Researcher: The target is Killer protein from Gammaproteobacteria: MIKSWKHKGLQKLFEKGDISGVQAQDAERIRLRLLVIDEALSTDEFRNYPGFRFHPLKGDRKNLFSITVRANWRITFEFTDGDAYILNLEDYH

The starting binder is a nanobody: QVQLQESGGGLVQAGGSLRLSCTTSGFTLRPFVISWFRQAPGEEREFVGAIRLYADSTDYADSVKGRFTISRDNAKNTFYLQMNSLKTEDTAVYYCAAEMAGTGDYYRPEAMNYWGQGTQVTVSS

Structure prediction before any mutation:
């Protein structure tokens, strides 16, 4: 289950269906990715989705995982024992 | 191995009805969408309709709205395309396909990750 949020736009979208905090073109992609993260029991469930480019981050952010939304945009999160934390939406450079 | 297999195609008179089946197997991930497409000889594949599995909703091309209905039977891992009031223009090979990437582009053939082999529907006048 998703337990905490860093990005308020993600939280509004997931809890209320309110797309005002994300780009309209990305809202469905983001919603579907959040549903997968909420339902997942382990990180293995993310590996085989086309276009997710699932991977752990490196260095001082090695506690985070990344799932691609579109282009350089990604959702980052911590994941432990079926629960996800500190979900954020980032533009990767 | 992921497989989709269409069945139920055949010859039917205009005004008639036909139900196609798409039986799925080997999915280790739930698809985001199951879409139906069709292709007439010498034409490109065209969107017919879709069922969005996380939203439990359906969408249809304008040319088939009110005549075609998509449904599912989870116990049989099967999706159905019920085709009513068939016209000669509905003659085509019908395909089911799975959208696995969560892009929202379920109406574009290029967005599909897995395809069935197709089943022929022929509507005679």
């Amino acid at each position: 289950m998703i337990k905490s949020w860093k990005h308020k736009g993600l939280q509004k979208l997931f809890e209320k269906g309110d797309i005002s905090g994300v780009q309209a073109q990305d809202a469905e992609r983001i919603r579907l990715r959040l549903l997968v993260i909420d339902e997942a029991l382990s990180t293995d469930e993310f590996r085989n989705y086309p276009g997710f480019r699932f991977h752990p981050l490196k260095g001082d952010r090695k506690n985070l995982f990344s799932i691609t939304v579109r282009a350089n945009w990604r959702i980052t999160f911590e994941f432990t024992d079926g629960d996800a934390y500190i979900l954020n939406l980032e533009d990767y450079h | 191995q992921v497989q989709l297999q269409e069945s139920g195609g055949g010859l039917v008179q205009a005004g008639g009805s036909l139900r196609l089946s798409c039986t799925t197997s080997g999915f280790t991930l739930r698809p985001f969408v199951i879409s139906w497409f069709r292709q007439a000889p010498g034409e490109e594949r065209e969107f017919v309709g879709a069922i969005r599995l996380y939203a439990d909703s359906t969408d249809y091309a304008d040319s088939v709205k009110g005549r075609f209905t998509i449904s599912r039977d989870n116990a049989k891992n099967t999706f159905y395309l019920q085709m009513n009031s068939l016209k000669t223009e509905d003659t085509a090979v019908y395909y089911c396909a799975a959208e696995m990437a969560g892009t929202g582009d379920y109406y574009r053939p290029e967005a599909m990750n897995y395809w069935g082999q197709g089943t022929q529907v022929t509507v005679s006048s």

Where do they meet?

Modeller: At a mostly helical patch of the target. With each chain numbered sequentially, without an antibody scheme, the binder's CDR1 sets Phe32 against target Leu32, Val36, Tyr49 and Phe52. Its Leu29 touches target Asn48 and Tyr49, and its Arg30 forms a salt bridge with target Glu39. CDR2 contributes Tyr54. In CDR3, Met100 and Ala101 meet target Pro50, the backbones of Ala101 and Gly102 hydrogen-bond to target Arg33, and Thr103 rests on target Arg29. All structures and outcomes here are computed, and none has been confirmed by experiment.

Researcher: What does Tyr54Phe do in the binder?

Modeller: The modelled interaction gets stronger, and this variant becomes the current lead. Both rings lie against target Leu35, Val36 and Glu39, so the contacts alone don't explain the gain. The substitution removes only a hydroxyl, which may be costly to bury beside two hydrophobic side chains.

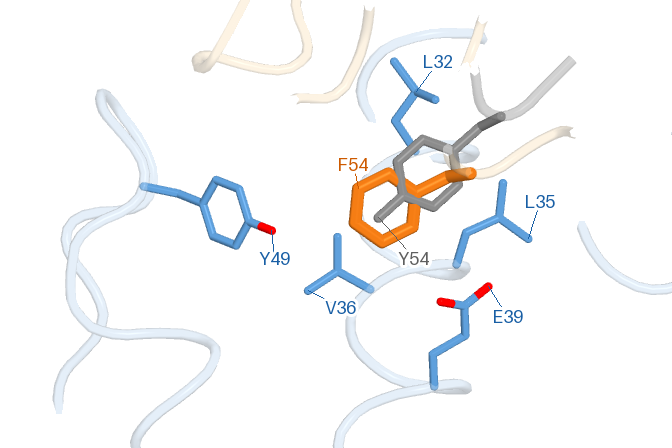
Tyr54Phe is shown near target Leu35, Val36 and Glu39, with the old side chain gray, the new one orange and target residues blue. Here and below, any dashes link polar atoms that lie close in one sampled model; some don't hold up in repeat predictions, and the text doesn't count them.

Researcher: And adding a hydroxyl in CDR1, with Phe32Tyr?

Modeller: The calculation disfavors it. The binder adopts a different pose, in which the ring leaves target Leu32, Val36, Tyr49 and Phe52 for Phe14, Arg31 and Leu35, and hydrogen-bonds to the Arg31 backbone. The original hydrophobic cluster probably accommodates a polar tip poorly.

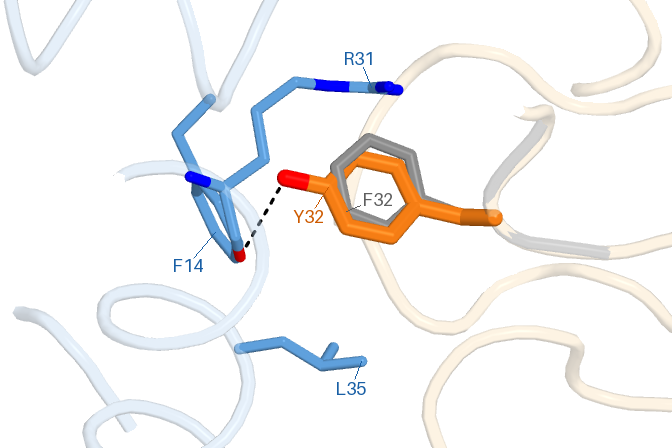
Phe32Tyr is shown with target Phe14, Arg31 and Leu35, the old binder laid onto the new pose.

Researcher: How does Leu29Trp + Gly102Gln fare?

Modeller: It is expected to be a much weaker binder, and the prediction cannot place it reliably. In the current lead, Leu29 touches target Glu45, Asn48 and Tyr49, while the Gly102 backbone bonds to target Arg33. Both substitutions add bulk, and either could crowd its site.

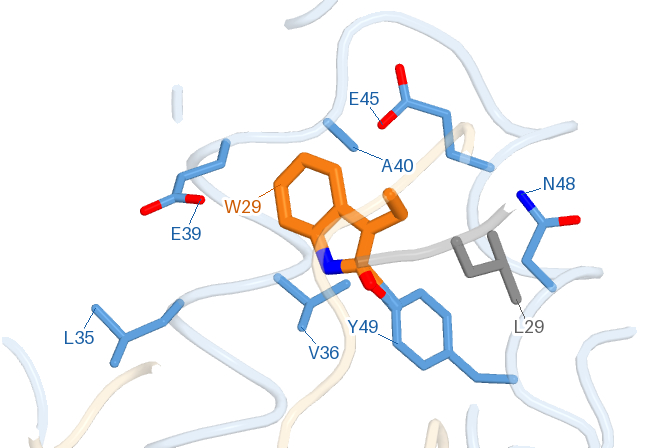
Leu29Trp appears with target residues including Glu45, Asn48 and Tyr49.

Researcher: What about Ala101Val?

Modeller: The modelled interaction gets weaker. Valine keeps both the backbone hydrogen bond to target Arg33 and the contact with target Pro50, so no lost contact accounts for this. Its branched side chain may sit less comfortably in this stretch of CDR3.

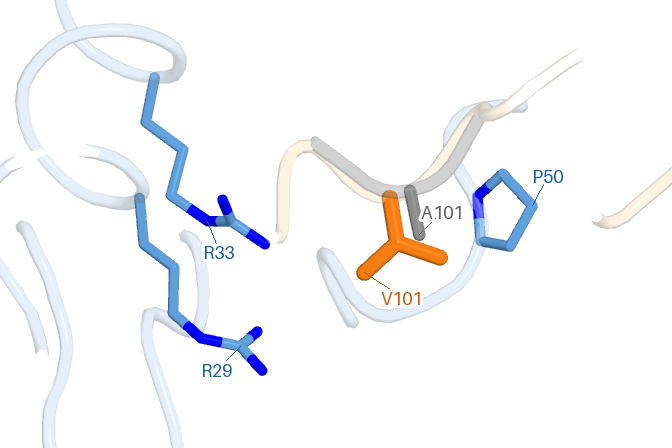
Ala101Val is drawn beside target Arg29, Arg33 and Pro50.

Researcher: And next door, Gly102Ser?

Modeller: That is strongly disfavored by the calculation. Glycine offers its backbone to target Arg33, whereas the serine variant has no dependable pose. Since even a small side chain does this, the loop may need the close approach or unusual backbone angles that glycine allows.

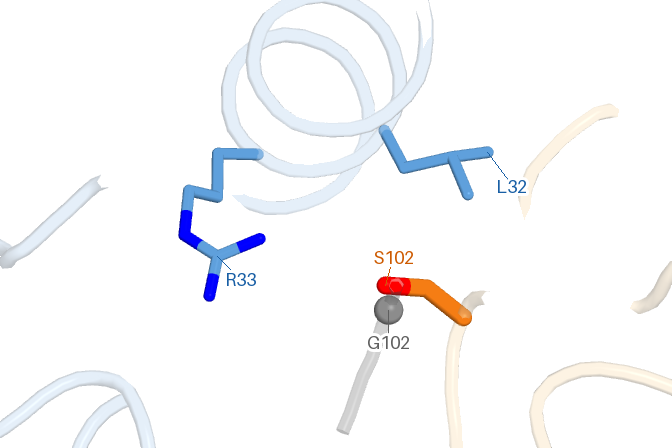
Gly102Ser is shown next to target Leu32 and Arg33.

Researcher: What happens with Met100Val + Gly102Phe?

Modeller: The predicted interaction weakens, and the pose changes. The old residues meet target Pro50 and Arg33. Now the Val100 backbone bonds to target Arg31, while Phe102 lies against target Phe14 and Leu35 and makes a backbone-to-backbone hydrogen bond with Phe14. These contacts apparently don't compensate for the original arrangement, though the two substitutions' effects can't be separated.

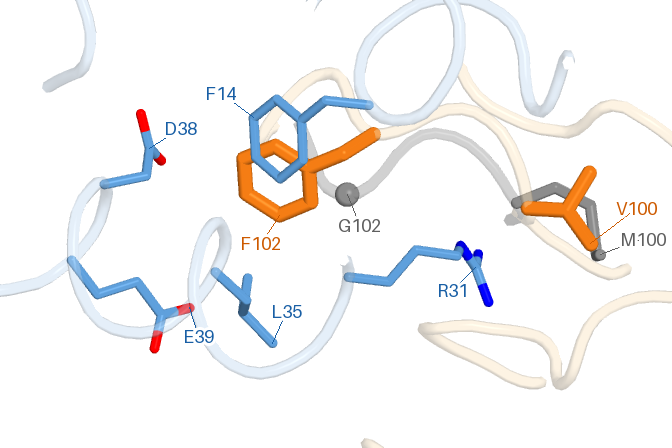
Met100Val + Gly102Phe is shown near target Phe14, Arg31 and Leu35, with the old binder overlaid on the new pose.

Researcher: Back in CDR1, what does Arg30Tyr + Phe32Val give?

Modeller: A far weaker modelled interaction, with no trustworthy placement. The current lead's Arg30 has a salt bridge to target Glu39 and a backbone hydrogen bond to target Tyr49. Tyrosine lacks that charge, and valine at binder position 32 would fill less of the hydrophobic cluster than phenylalanine. Either loss could matter.

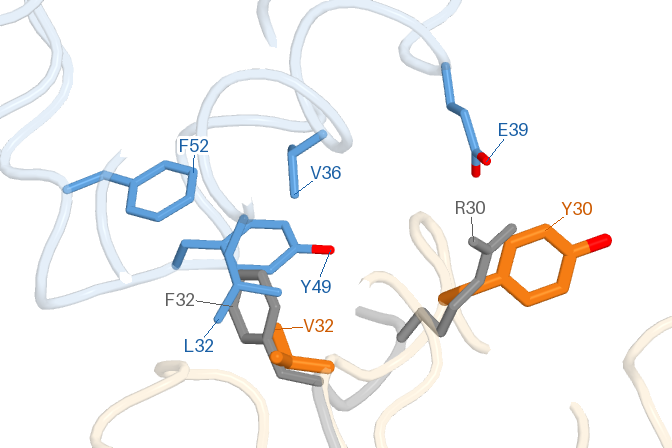
Arg30Tyr + Phe32Val appears among target Leu32, Val36, Glu39, Tyr49 and Phe52.

Researcher: How about Ala101Asp?

Modeller: The calculation disfavors it heavily. Alanine touches target Pro50 and bonds through its backbone to target Arg33, but with aspartate the binder's position is uncertain. A carboxylate is costly to take out of water unless it finds a polar partner, which may be the difficulty here.

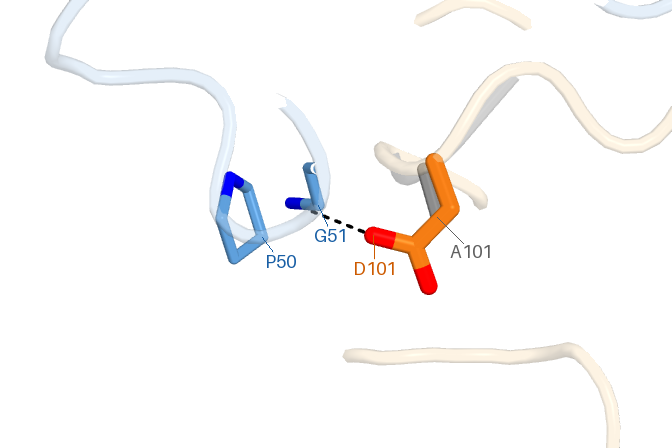
Ala101Asp is drawn with target Pro50 and Gly51.

Researcher: What is the result for Phe32Asn + Gly102Arg?

Modeller: Predicted binding is much weaker, and no clear pose emerges. Asparagine puts a small polar amide where a ring met the target's hydrophobic cluster. Arginine brings bulk and positive charge to where glycine bonded to target Arg33, itself positive. Both are plausible causes.

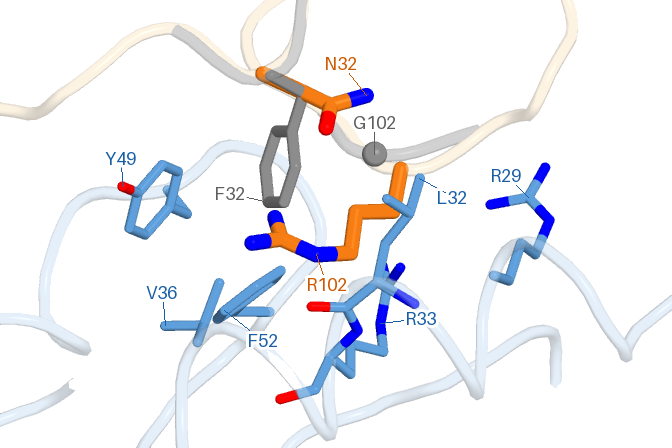
Phe32Asn + Gly102Arg is laid onto the earlier design's pose, near target Leu32, Arg33, Val36, Tyr49 and Phe52.

Researcher: And Phe32Tyr + Ala101Gly?

Modeller: This variant is strongly disfavored, and the calculation leaves its placement unresolved. Tyrosine alone already displaced the ring from the hydrophobic cluster. Glycine additionally removes the methyl group near target Pro50 and may loosen CDR3, which could explain the larger drop.

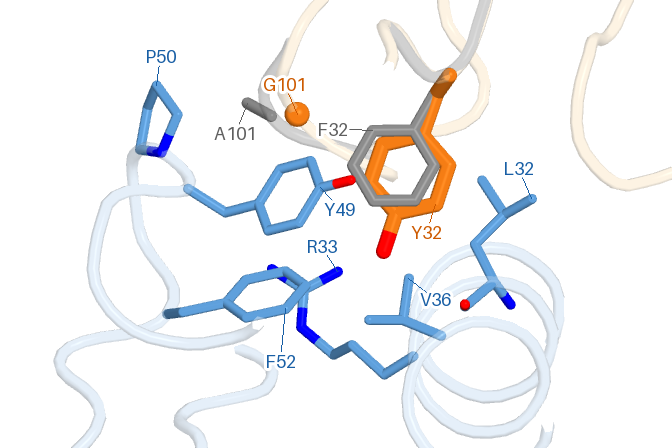
Phe32Tyr + Ala101Gly is superimposed on the earlier design's pose, with target Leu32, Val36, Tyr49, Pro50 and Phe52.

Researcher: What does a ring at that CDR3 position do, with Ala101Tyr?

Modeller: The modelled interaction becomes much weaker. There is no reliable structure from which to read new contacts, but a rigid ring may not fit beside target Pro50 while the backbone stays within reach of target Arg33.

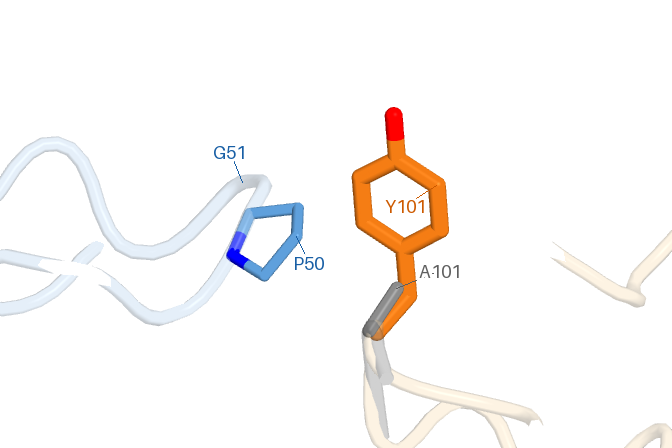
Ala101Tyr is shown beside target Pro50 and Gly51.

Researcher: How does Gly102Lys compare with the current lead?

Modeller: It is expected to bind far more weakly. The pose that brings glycine's backbone to target Arg33 gives way to no convincing alternative. Charge repulsion might contribute, but neutral serine also fares badly, so losing glycine is the simpler explanation.

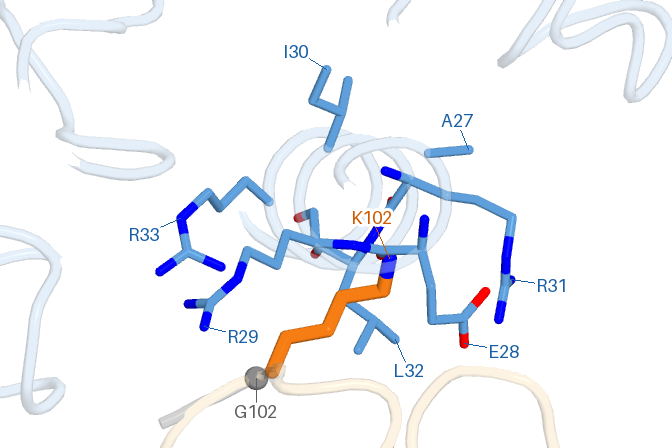
Gly102Lys is laid onto the earlier design's pose, alongside target Ala27 through Arg33.

Researcher: What about Leu29Ile?

Modeller: The calculation favors it, so it joins Tyr54Phe in the current lead. Leucine touches target Glu45, Asn48 and Tyr49, while isoleucine keeps only Asn48 and Tyr49. Branching closer to the backbone may suit the surface or steady CDR1, but the contacts themselves don't explain the improvement.

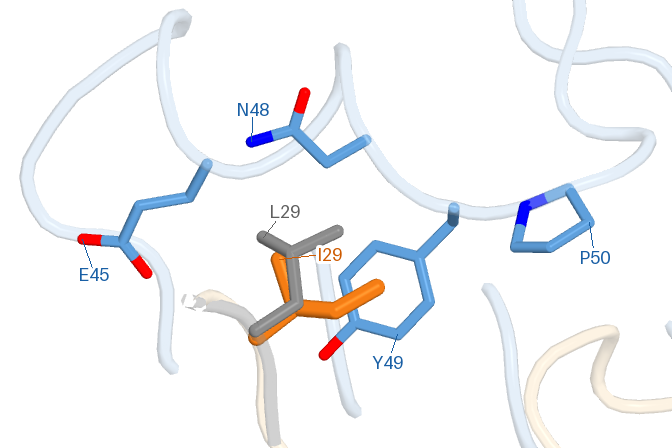
Leu29Ile appears with target Glu45, Asn48, Tyr49 and Pro50.

Researcher: On that background, what does Phe32Met do?

Modeller: It weakens the modelled interaction. Methionine still reaches target Val36, Tyr49 and Phe52 but loses target Leu32. Elsewhere, binder Arg52 gains a salt bridge with target Glu28, and binder Phe54 picks up target Tyr49. Even with these additions, a flexible chain seems a poorer fit than the flat ring.

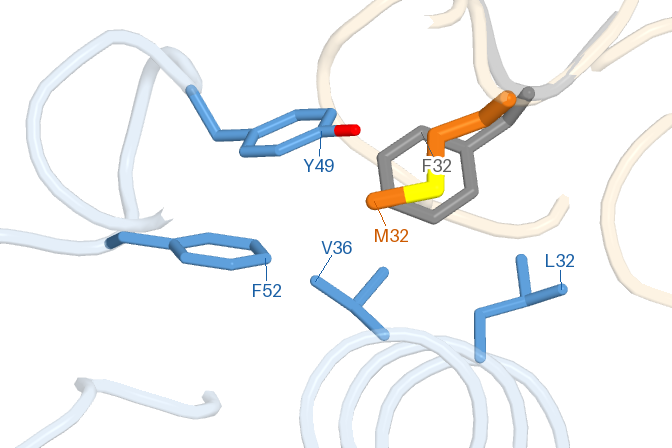
Phe32Met is drawn among target Leu32, Val36, Tyr49 and Phe52.

Researcher: And Phe54Met + Ala101Met?

Modeller: That pair is expected to be a weaker binder. Met54 keeps target Leu35 and Val36 and trades Glu39 for Leu32. Met101 keeps target Arg33 and Pro50 and adds Gly51. However, binder Arg30 loses its backbone bond to target Tyr49, and binder Met100 comes off Pro50. Those indirect losses may outweigh the local gains, though neither substitution can be singled out.

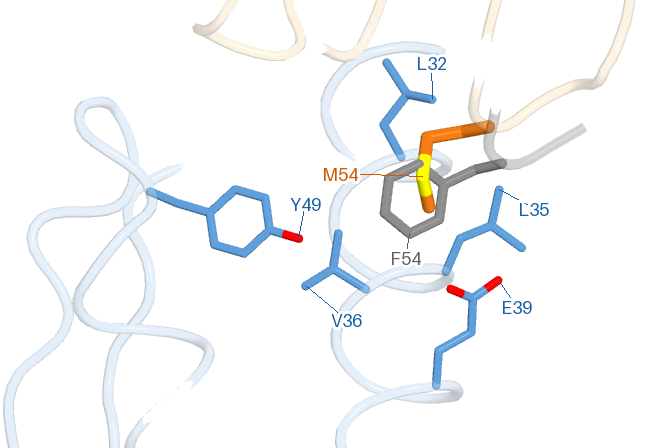
Phe54Met is shown with target Leu32, Leu35, Val36, Glu39 and Tyr49.

Researcher: What happens with Phe32Trp?

Modeller: The calculation disfavors it by a wide margin and finds no settled pose. Tryptophan is aromatic too, but its double ring is probably too large for the space phenylalanine occupies among target Leu32, Val36, Tyr49 and Phe52.

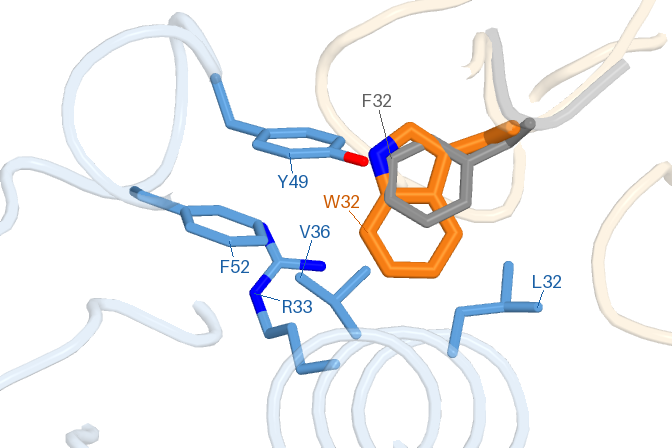
Phe32Trp appears near target Leu32, Arg33, Val36, Tyr49 and Phe52.

Researcher: How does Ala101Asp fare now that the binder carries Ile29?

Modeller: The modelled interaction is again much weaker, although this time there is a pose to inspect. Aspartate keeps the backbone bond to target Arg33 but loses alanine's contact with target Pro50, and binder Thr103 parts from target Arg29. The carboxylate appears to gain no partner in return.

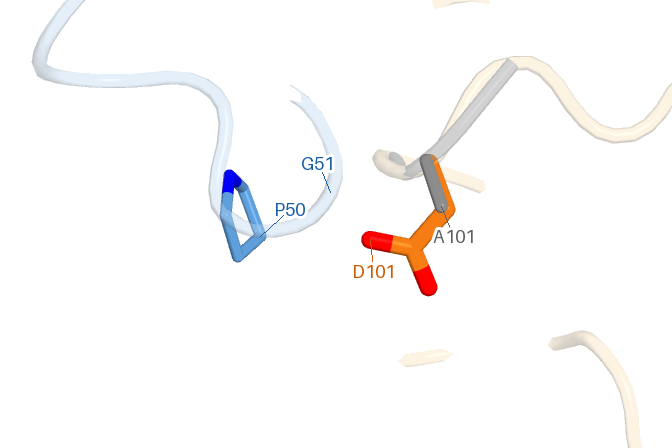
Ala101Asp is shown next to target Pro50 and Gly51.

Researcher: And in combination, as Ile29Val + Ala101Asp?

Modeller: Predicted binding is about unchanged, so the current lead stays. Val29 touches target Glu45 as well as Asn48 and Tyr49. Asp101 keeps the backbone bond to target Arg33 and, in place of Pro50, meets target Gly51 and hydrogen-bonds to its backbone. Valine thus seems to offset aspartate's cost, perhaps through a small shift that gives aspartate a polar partner.

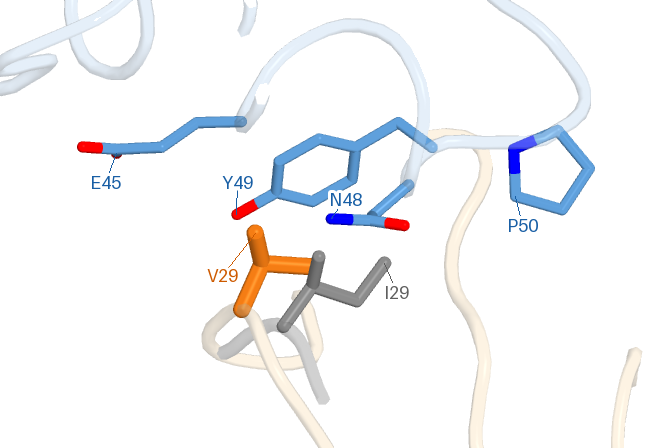
Ile29Val is drawn with target Glu45, Asn48, Tyr49 and Pro50.

Researcher: What does Ile29Val + Met112Tyr give?

Modeller: A stronger modelled interaction, and both substitutions enter the current lead. Valine again adds target Glu45 to isoleucine's contacts with Asn48 and Tyr49. Binder position 112, in CDR3, makes no persistent target contact as methionine or tyrosine, so any effect there is probably indirect. Neither substitution appears alone, so the gain belongs to the pair.

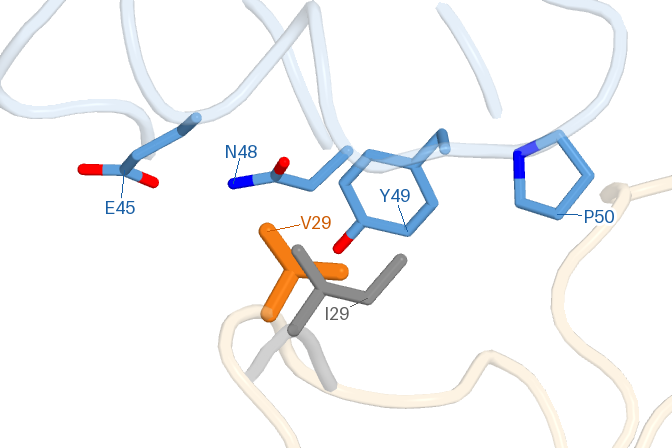
Ile29Val is shown beside target Glu45, Asn48, Tyr49 and Pro50.

Researcher: Which design comes out best overall?

Modeller: The one carrying Leu29Val + Tyr54Phe + Met112Tyr relative to the start: QVQLQESGGGLVQAGGSLRLSCTTSGFTVRPFVISWFRQAPGEEREFVGAIRLFADSTDYADSVKGRFTISRDNAKNTFYLQMNSLKTEDTAVYYCAAEMAGTGDYYRPEAYNYWGQGTQVTVSS

It is expected to be a much stronger binder than the starting design, and its interface is predicted with confidence. It also shows a hydrogen bond from binder Thr28 to target Asn48, and a possible repulsion where binder Arg52 lies near target Arg31.

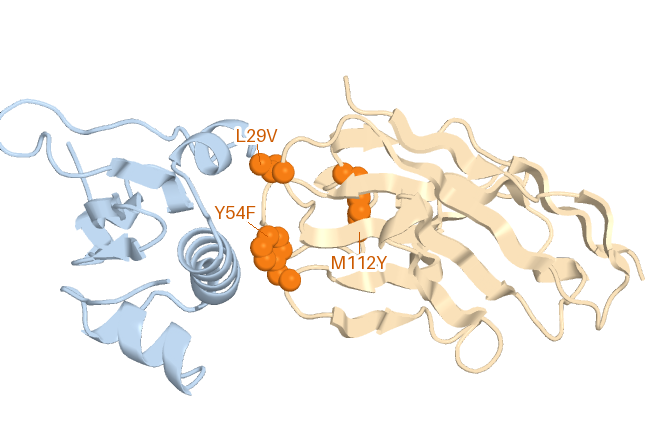
The whole final complex is shown with the target pale blue, the binder pale orange and the side chains that differ from the start as orange spheres.

Researcher: So what does this target want from a binder?

Modeller: The predictions favor two phenylalanines on its hydrophobic patch. Binder Phe32 sits among target Leu32, Val36, Tyr49 and Phe52, where tyrosine, tryptophan and methionine all do worse. Binder Phe54 covers target Leu35 and Val36 and is preferred to tyrosine. Beside them, the favored designs have a compact, branched hydrophobic residue at position 29 against target Asn48 and Tyr49. They also keep Arg30 paired with target Glu39, though its contribution is never isolated.

In CDR3, the predictions favor small residues, Ala101 and Gly102, presenting their backbones to target Arg33, flanked by Met100 on target Pro50 and Thr103 on target Arg29. They argue against replacing Phe32 or Gly102 and against adding bulk at binder position 101, where aspartate is tolerated only alongside Val29.